# Side-chain swaps in a nanobody designed against a NifU family protein

The target was a SUF system FeS assembly protein of the NifU family, from Chloroflexota.

Target sequence: MYDFYRENILDHGMNPRNRGILDPADMDYEAHNPLCGDRLRLTLRLDEDRHIKELAWDGEGCAISQASASMLGEMIIGKSMEEVRQIDKQVIFDLIGIPLSMNRVKCALLSLKVLTVALYGLGEWEKREQADEDA

Starting nanobody, numbered sequentially along the chain: QVQLQESGGGLVQPGGSLRLSCAASGLISNAISMSWYRQAPGKERELVATTYVRANITQYADSVKGRFTISRDNAKNTVSLQMNSLKPEDTAVYYCNLRRWTGFDIDEYWGQGTQVTVSS

Predicted complex (target, then binder):
């Protein structure tokens, strides 16, 4: 049932897309997951129409966090900031495509946190976290 | 229970085109993706193209990039595969696939398949 999707996670871990650091970059943010030691840094360049022109990410962590960053990065190149703002947790879970334990959920979401803070600020991420708890 | 109904297969000459369609019915809330797979005689089933519902992205096998286009009609829960520049190597049974969340698990559904034959 999950063989293709587990292989996809492994592929993104072993062959990460857009791994690196942009210098200079328009946006640059790094976050950690202190519970498991995952670390992720994202650098972005926007074009004149505020679409994502380039991105690069780097970090250390479990296969889920690495695959999540790789998949999310591929998905958002060329998108406008308005389109990217609509990406929520469920999009990330769909991209991963296998059921995750509670411990792995934080690994999967580190990429979305870094992206959200890099583009919209820490307050936006905190607001989204509050909305999910209230829902 | 999700049911998938494929259509559009047939016999076509090399270089020709076909359009496959798959309509989903039943409970399709929390859909992850709709995909096309194919299986040629004596070969393992392989992924051809996927469209993700929430992520709204598509992915293709390398062997079909630039020739095949997957599309989805959100209102009708229908996925289509436009197949252009067909080659004899594209001959296979094509299967529609849907994945959805069911609580914490993922359910996977398959159509019965439609034959595509590319021959002179």
């Amino acid at each position: 049932m999950y063989d293709f999707y587990r292989e996809n996670i492994l592929d993104h871990g072993m062959n990460p897309r857009n791994r690196g650091i942009l210098d200079p970059a328009d946006m640059d943010y790094e976050a950690h997951n202190p519970l498991c030691g995952d670390r992720l840094r994202l650098t972005l360049r926007l074009d004149e129409d505020r679409h994502i022109k380039e991105l690069a990410w780097d970090g250390e962590g479990c296969a889920i966090s690495q695959a999540s960053a790789s998949m999310l990065g591929e998905m958002i190149i060329g998108k406008s900031m308005e389109e990217v703002r609509q990406i929520d947790k469920q999009v990330i879970f769909d991209l991963i495509g296998i059921p995750l334990s509670m411990n792995r959920v934080k690994c999967a979401l580190l990429s979305l946190k870094v992206l959200t803070v890099a583009l919209y600020g820490l307050g936006e991420w905190e607001k989204r976290e509050q909305a999910d708890e209230d829902a | 229970q999700v049911q998938l109904q494929e259509s559009g297969g047939g016999l076509v000459q090399p270089g020709g085109s076909l359009r496959l369609s798959c309509a989903a019915s039943g409970l399709i809330s929390n859909a992850i993706s709709m995909s096309w797979y194919r299986q040629a005689p004596g070969k393992e089933r392989e992924l051809v193209a996927t469209t993700y519902v929430r992520a709204n992205i598509t992915q293709y096998a390398d062997s079909v990039k630039g020739r095949f286009t997957i599309s989805r009609d959100n209102a009708k829960n229908t996925v289509s595969l436009q197949m252009n520049s067909l080659k004899p190597e594209d001959t296979a049974v094509y299967y529609c696939n849907l994945r959805r969340w069911t609580g914490f698990d993922i359910d996977e559904y398959w159509g019965q398949g439609t034959q595509v034959t590319v021959s002179s």

All structures and binding outcomes here were computed, and none was checked by experiment.

## CDR3 and the edge of CDR2

The first step, R99F in the nanobody's CDR3, was predicted to bind far more weakly than the starting design. The arginine had rested against the target's Y5 and made a hydrogen bond to the backbone of target G97. With phenylalanine there, the complex could not be placed with confidence. A rigid ring with no polar groups may be a poor match for a spot bordered by exposed backbone. The starting design remained the template, the best design so far and the base for the next swap.

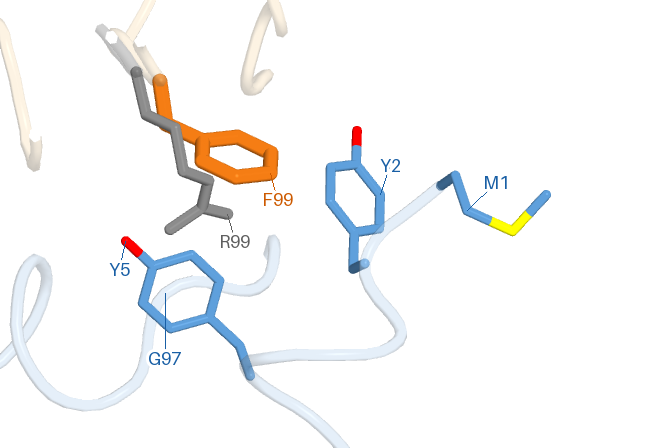
R99F near target M1, Y2, Y5 and G97, with the old side chain in gray, the new one in orange and the target's residues in blue. Only one of the repeated predictions is pictured each time, with dashes for its possible hydrogen bonds; some don't hold up in repeat predictions, and the text doesn't count them.

Q59K, in CDR2, came out ahead in the prediction and became the template. The glutamine had made no consistent contact, and the lysine only grazed the target's helical residues F4, N8 and H12. Elsewhere, the nanobody's Y52 picked up a contact with target Y5. A long, positively charged side chain plausibly suits this acidic target, though such light contacts explain the gain only in part.

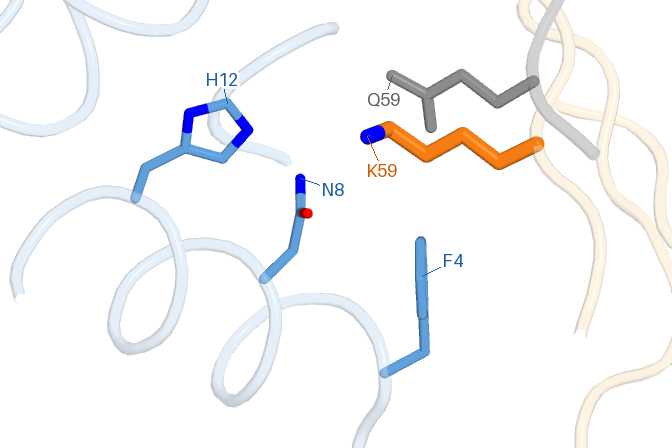
Q59K beside target F4, N8 and H12.

Back in CDR3, I106F fell far behind in the prediction and was dropped. The isoleucine had lain against the target loop formed by G97, I98 and P99, while the phenylalanine variant had no reliable binding pose. Both side chains are hydrophobic, so the trouble was probably size or shape.

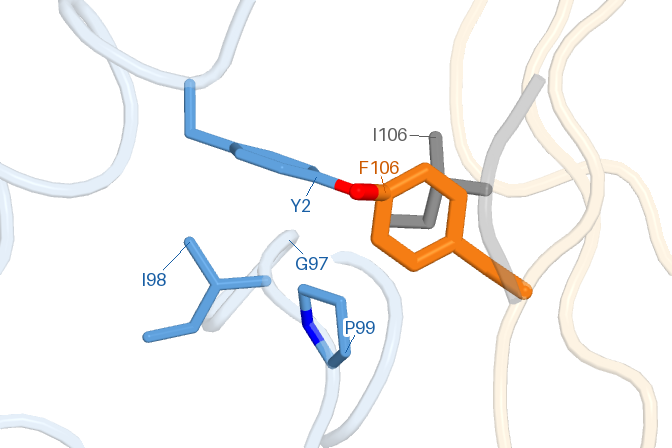
I106F with target Y2, G97, I98 and P99.

## CDR2 and CDR1 against the target's helices

Predicted binding was also much weaker with T50Y, so the template kept its threonine. That small CDR2 residue had sat against the ring of target F4. Pairing two aromatic rings can be favorable, but tyrosine needs much more room than threonine, and the model no longer settled on a trustworthy complex. Crowding is the likely cause.

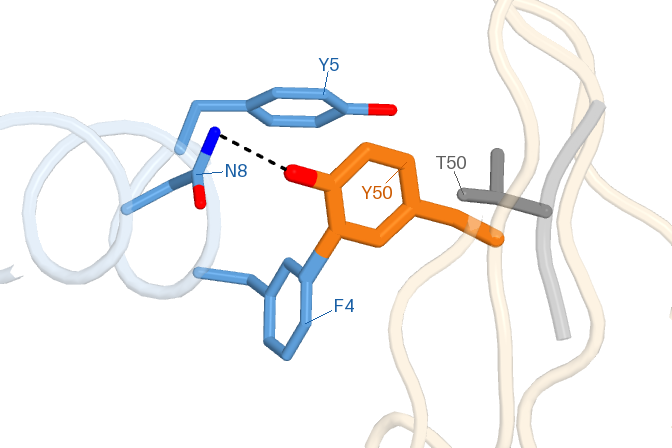
T50Y facing target F4, Y5 and N8.

The CDR2 swap I57Y came out level with the template in the prediction. Isoleucine had touched only the target's M75, whereas tyrosine spread across E74, M75 and L95. The nanobody also gained contacts from Y37 to target F4, from Y52 to target L95 and from W110 to target M1. The wider footprint brought no net advantage, for reasons the contacts do not reveal, and isoleucine stayed.

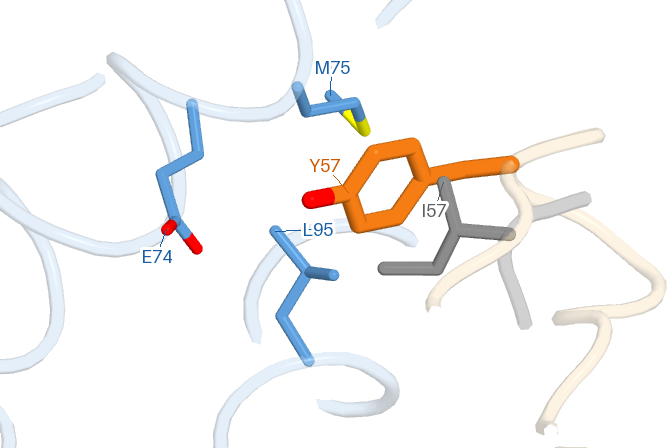
I57Y alongside target E74, M75 and L95.

With S35D in CDR1, the nanobody was predicted to bind more weakly, and the swap was set aside. Serine had only brushed the target's Y5, and aspartate formed a hydrogen bond with it. A carboxylate gives up favorable interactions with water when it enters an interface, and this bond may not have repaid that cost, especially against an acidic partner.

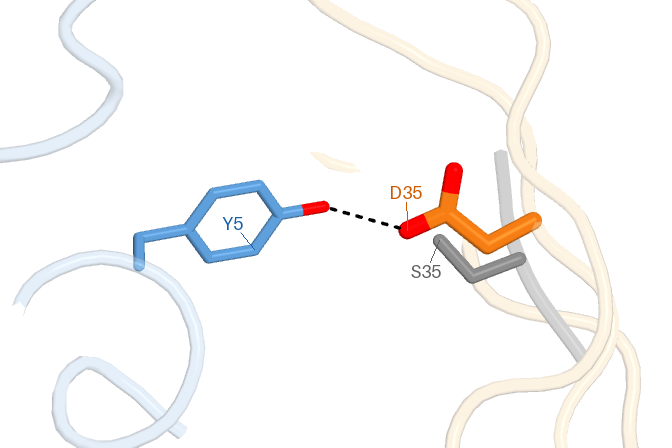
S35D next to target Y5.

S33G, also in CDR1, was predicted to bind more tightly and joined Q59K in the template. The serine's hydrogen bond to target Y5 disappeared, leaving glycine in only faint contact with that residue. However, the nanobody's I32 now rested on target Y5, and its Y52 on target L95. Removing the side chain may have let these larger neighbors settle closer, with their packing worth more than the lost bond.

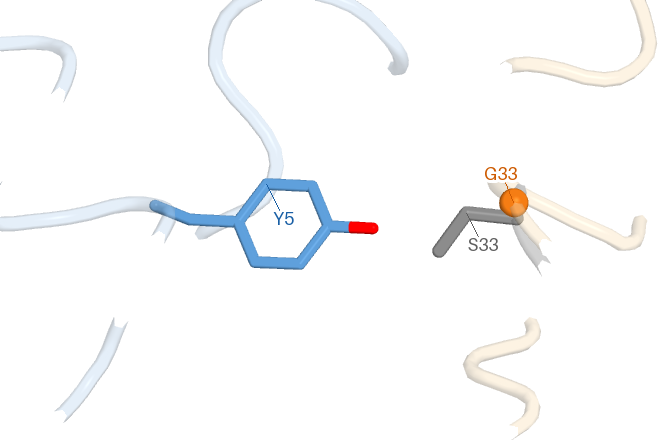
S33G close to target Y5.

Tried on this new template, I57Y came out far behind in the prediction and was not kept. The tyrosine again extended the isoleucine's contact with target M75 to E74 and L95, this time adding a hydrogen bond to E74. Meanwhile, the nanobody's framework residue L47 lost its contact with target Y2.

The two backgrounds in which I57Y was tested differed only by S33G. Perhaps the fit allowed by glycine left less freedom to accommodate a large ring, although the contacts alone do not account for so large a drop. A swap that is harmless in one background can be costly in another.

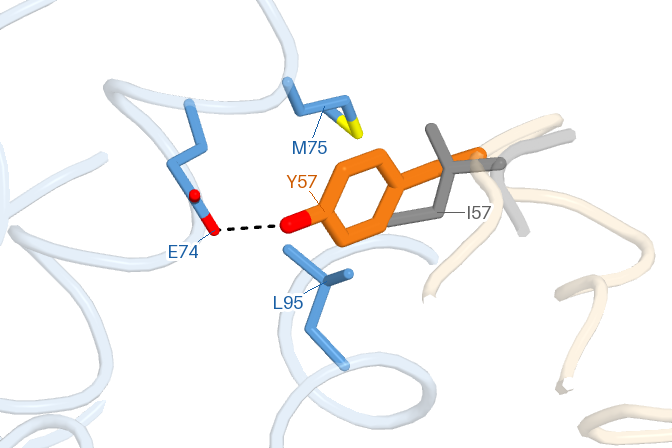
I57Y with target E74, M75 and L95.

## The far end of CDR3

A second try of I106F, now with Q59K and S33G in place, again gave far weaker predicted binding. The template's isoleucine lay on target I98 and P99, and phenylalanine once more left the pose uncertain. The same result in two backgrounds suggests that this target loop suits a compact aliphatic side chain better than a broad ring. Isoleucine was retained.

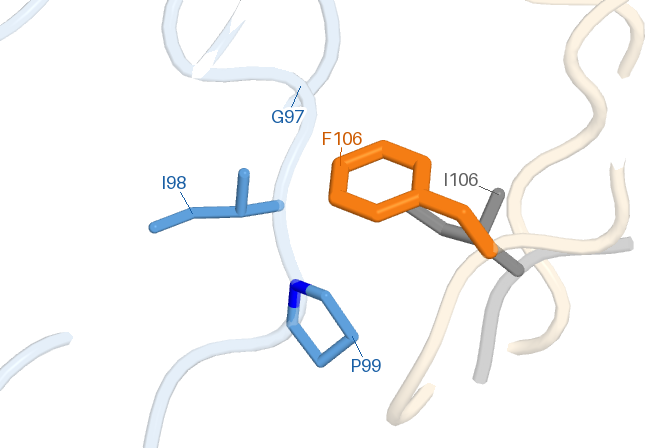
I106F overlaid on the template's pose, with target G97, I98 and P99.

Next door in CDR3, D105T lost a great deal of ground in the prediction and was discarded. The aspartate had no regular contact with the target, yet the threonine variant could not be docked convincingly. The contacts do not explain this. One possibility is that aspartate helps shape CDR3 in a way that threonine, which branches close to the backbone, cannot.

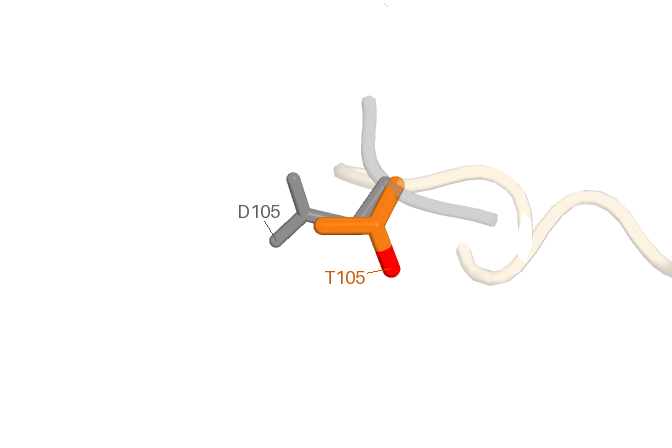
D105T overlaid on the template's pose, with no target residue near enough to be drawn.

## Packing and polar contacts in CDR2 and CDR3

T50V in CDR2 led to tighter predicted binding and was carried forward with Q59K and S33G. Threonine and valine both sat against the target's F4, so the partner did not change. The two side chains have nearly the same shape, but valine has a methyl group where threonine has a hydroxyl, which probably makes it a better neighbor for a nonpolar ring. Together with T50Y, this points to a position that favors a hydrophobic residue as long as it is small.

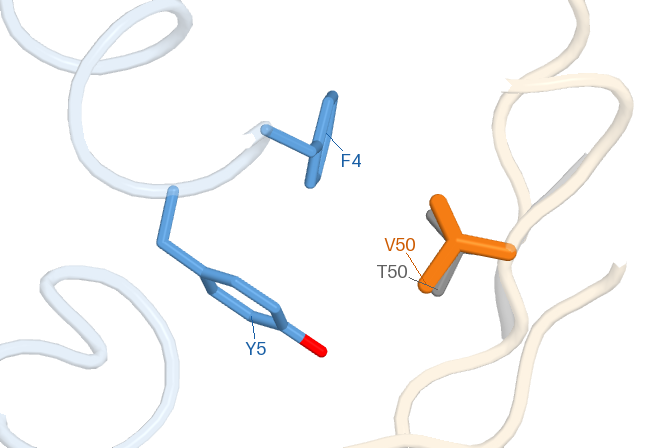
T50V facing target F4 and Y5.

The prediction put W101L, in CDR3, far behind the template, which kept its tryptophan. That side chain had covered target F93, G97 and I98 while hydrogen bonding to target D94. Leucine is hydrophobic too, but it has less surface and no counterpart to the indole NH. Losing both features may be why no dependable pose emerged.

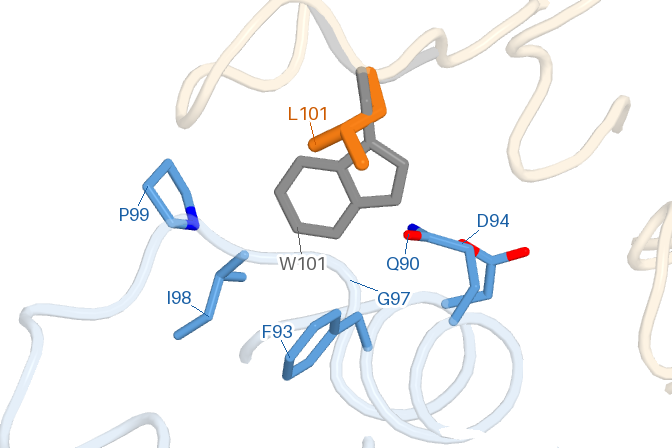
W101L overlaid on the template's pose, with target Q90, F93, D94, G97, I98 and P99.

R99N left predicted binding about where it was, and the template was unchanged. In this background, the CDR3 arginine formed a salt bridge with target D3, in addition to its contact with Y5 and its hydrogen bond to the G97 backbone. Asparagine kept only the contact with target Y5. The nanobody's Y37 and L47 also came away from target Y2, and its A55 from target L95.

Those losses had surprisingly little effect, so neither the arginine's charge nor its backbone hydrogen bond appears essential here. The earlier R99F result may therefore say more about the ring that was introduced than about the arginine that was removed, although the templates differed.

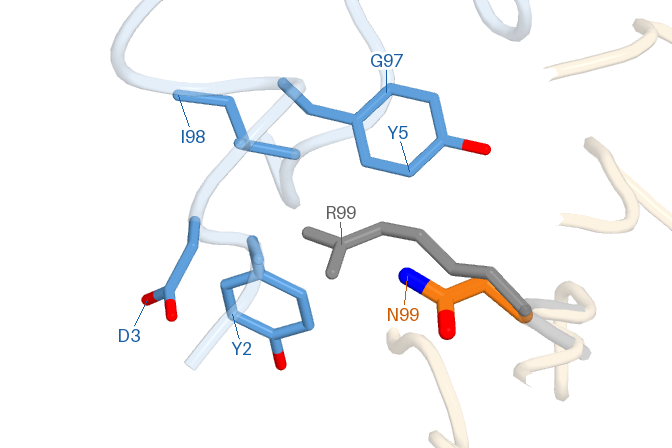
R99N among target Y2, D3, Y5, G97 and I98.

## CDR2 and CDR1 around the target's D94

The CDR2 swap R54N was predicted to bind much more weakly and went no further. Arginine had lain along the target's helical residues Q90 and D94, forming a salt bridge with D94. Asparagine is shorter and uncharged, so it could not reproduce that ion pair, and the variant's placement on the target became unreliable.

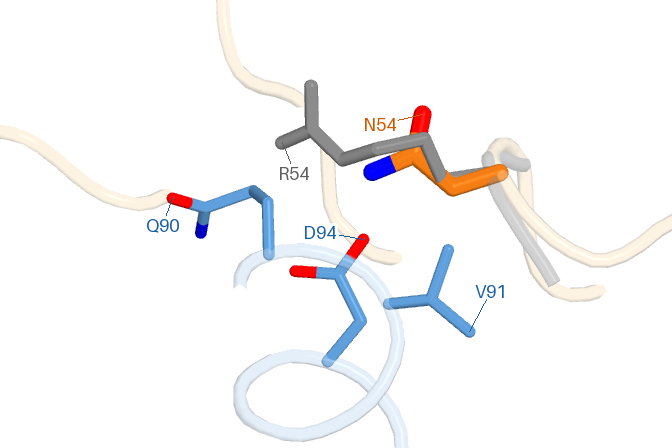
R54N overlaid on the template's pose, with target Q90, V91 and D94.

R54T likewise trailed far behind in the prediction, and arginine stayed. Threonine offered neither the reach to span target Q90 and D94 nor a charge to pair with D94, and again no credible complex was found. Both replacements removed length and charge together, so they cannot show which mattered more.

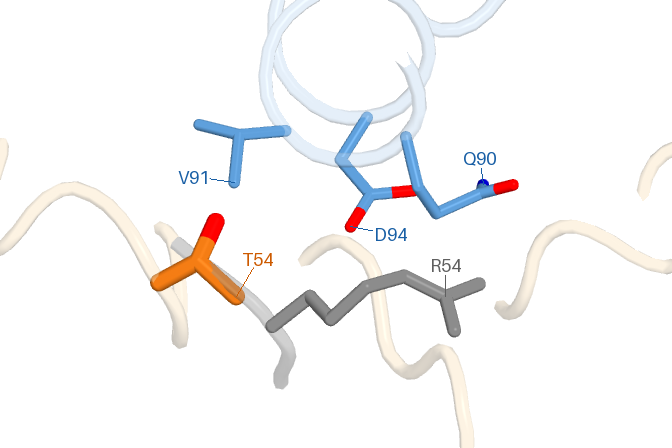
R54T near target Q90, V91 and D94.

In CDR1, G33V was predicted to bind far more weakly, so glycine was kept. Where glycine had grazed target Y5, valine pressed against target D94. The nanobody's neighboring I32 lost its contacts with both of those residues, and its L47 lost target Y2. New contacts appeared from nanobody A31 to target Q90 and from nanobody F104 to target M102, and the nanobody's R54 gained a salt bridge with target D88.

This pattern suggests that the added bulk shifted the nanobody on the target. It fits the earlier gain from S33G, since glycine was favored over both side chains tested at this position.

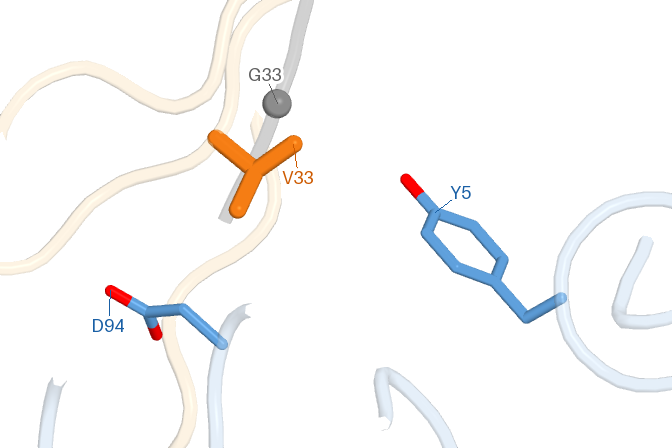
G33V with target Y5 and D94.

## The whole interface

The best design overall carried S33G + T50V + Q59K. It came out far ahead of the starting nanobody in the prediction, and its interface was modelled with confidence. In that model, the nanobody's K59 lay against target F4 and formed a salt bridge with target E74, a pairing not seen when the lysine was introduced.

Final sequence: QVQLQESGGGLVQPGGSLRLSCAASGLISNAIGMSWYRQAPGKERELVAVTYVRANITKYADSVKGRFTISRDNAKNTVSLQMNSLKPEDTAVYYCNLRRWTGFDIDEYWGQGTQVTVSS

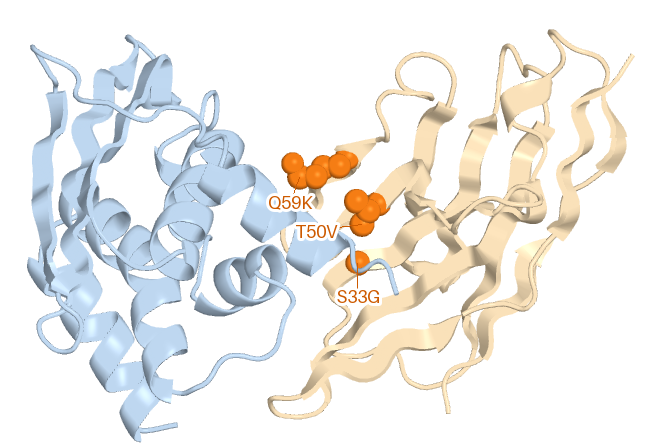
The whole final complex, with the target in pale blue, the nanobody in pale orange and the side chains that differ from the start as orange spheres.

## What this target wants from a binder

The predictions favor a binder that engages the target's F4 and Y5, its D94 and the loop from G97 to P99 together. Around D94, they favor a long, positive arginine at nanobody position 54 and a tryptophan at 101, which supplies both broad packing and a hydrogen bond. Facing the target's F4 and Y5, they favor a small hydrophobic valine at 50, a lysine at 59 and a glycine at 33, which seems to leave room for the nanobody's I32 and Y52. Isoleucine was a good fit at 57, against target M75, and at 106, against target I98 and P99.

Position 99 accepted either arginine or asparagine, while the aspartate at 105 was worth keeping despite making no steady contact. Other nanobody contacts, including Y37 and L47 on target Y2 and A55 on target L95, were never tested by a swap.

The predictions argue against aromatic rings at nanobody positions 50, 99 and 106, and against tyrosine at 57 once glycine occupies 33. They also disfavor bulk at 33, aspartate at 35, short neutral residues at 54 and leucine at 101. Extra contacts or hydrogen bonds did not by themselves improve predicted binding, and the side chains that fared best appeared to match the space and chemistry available.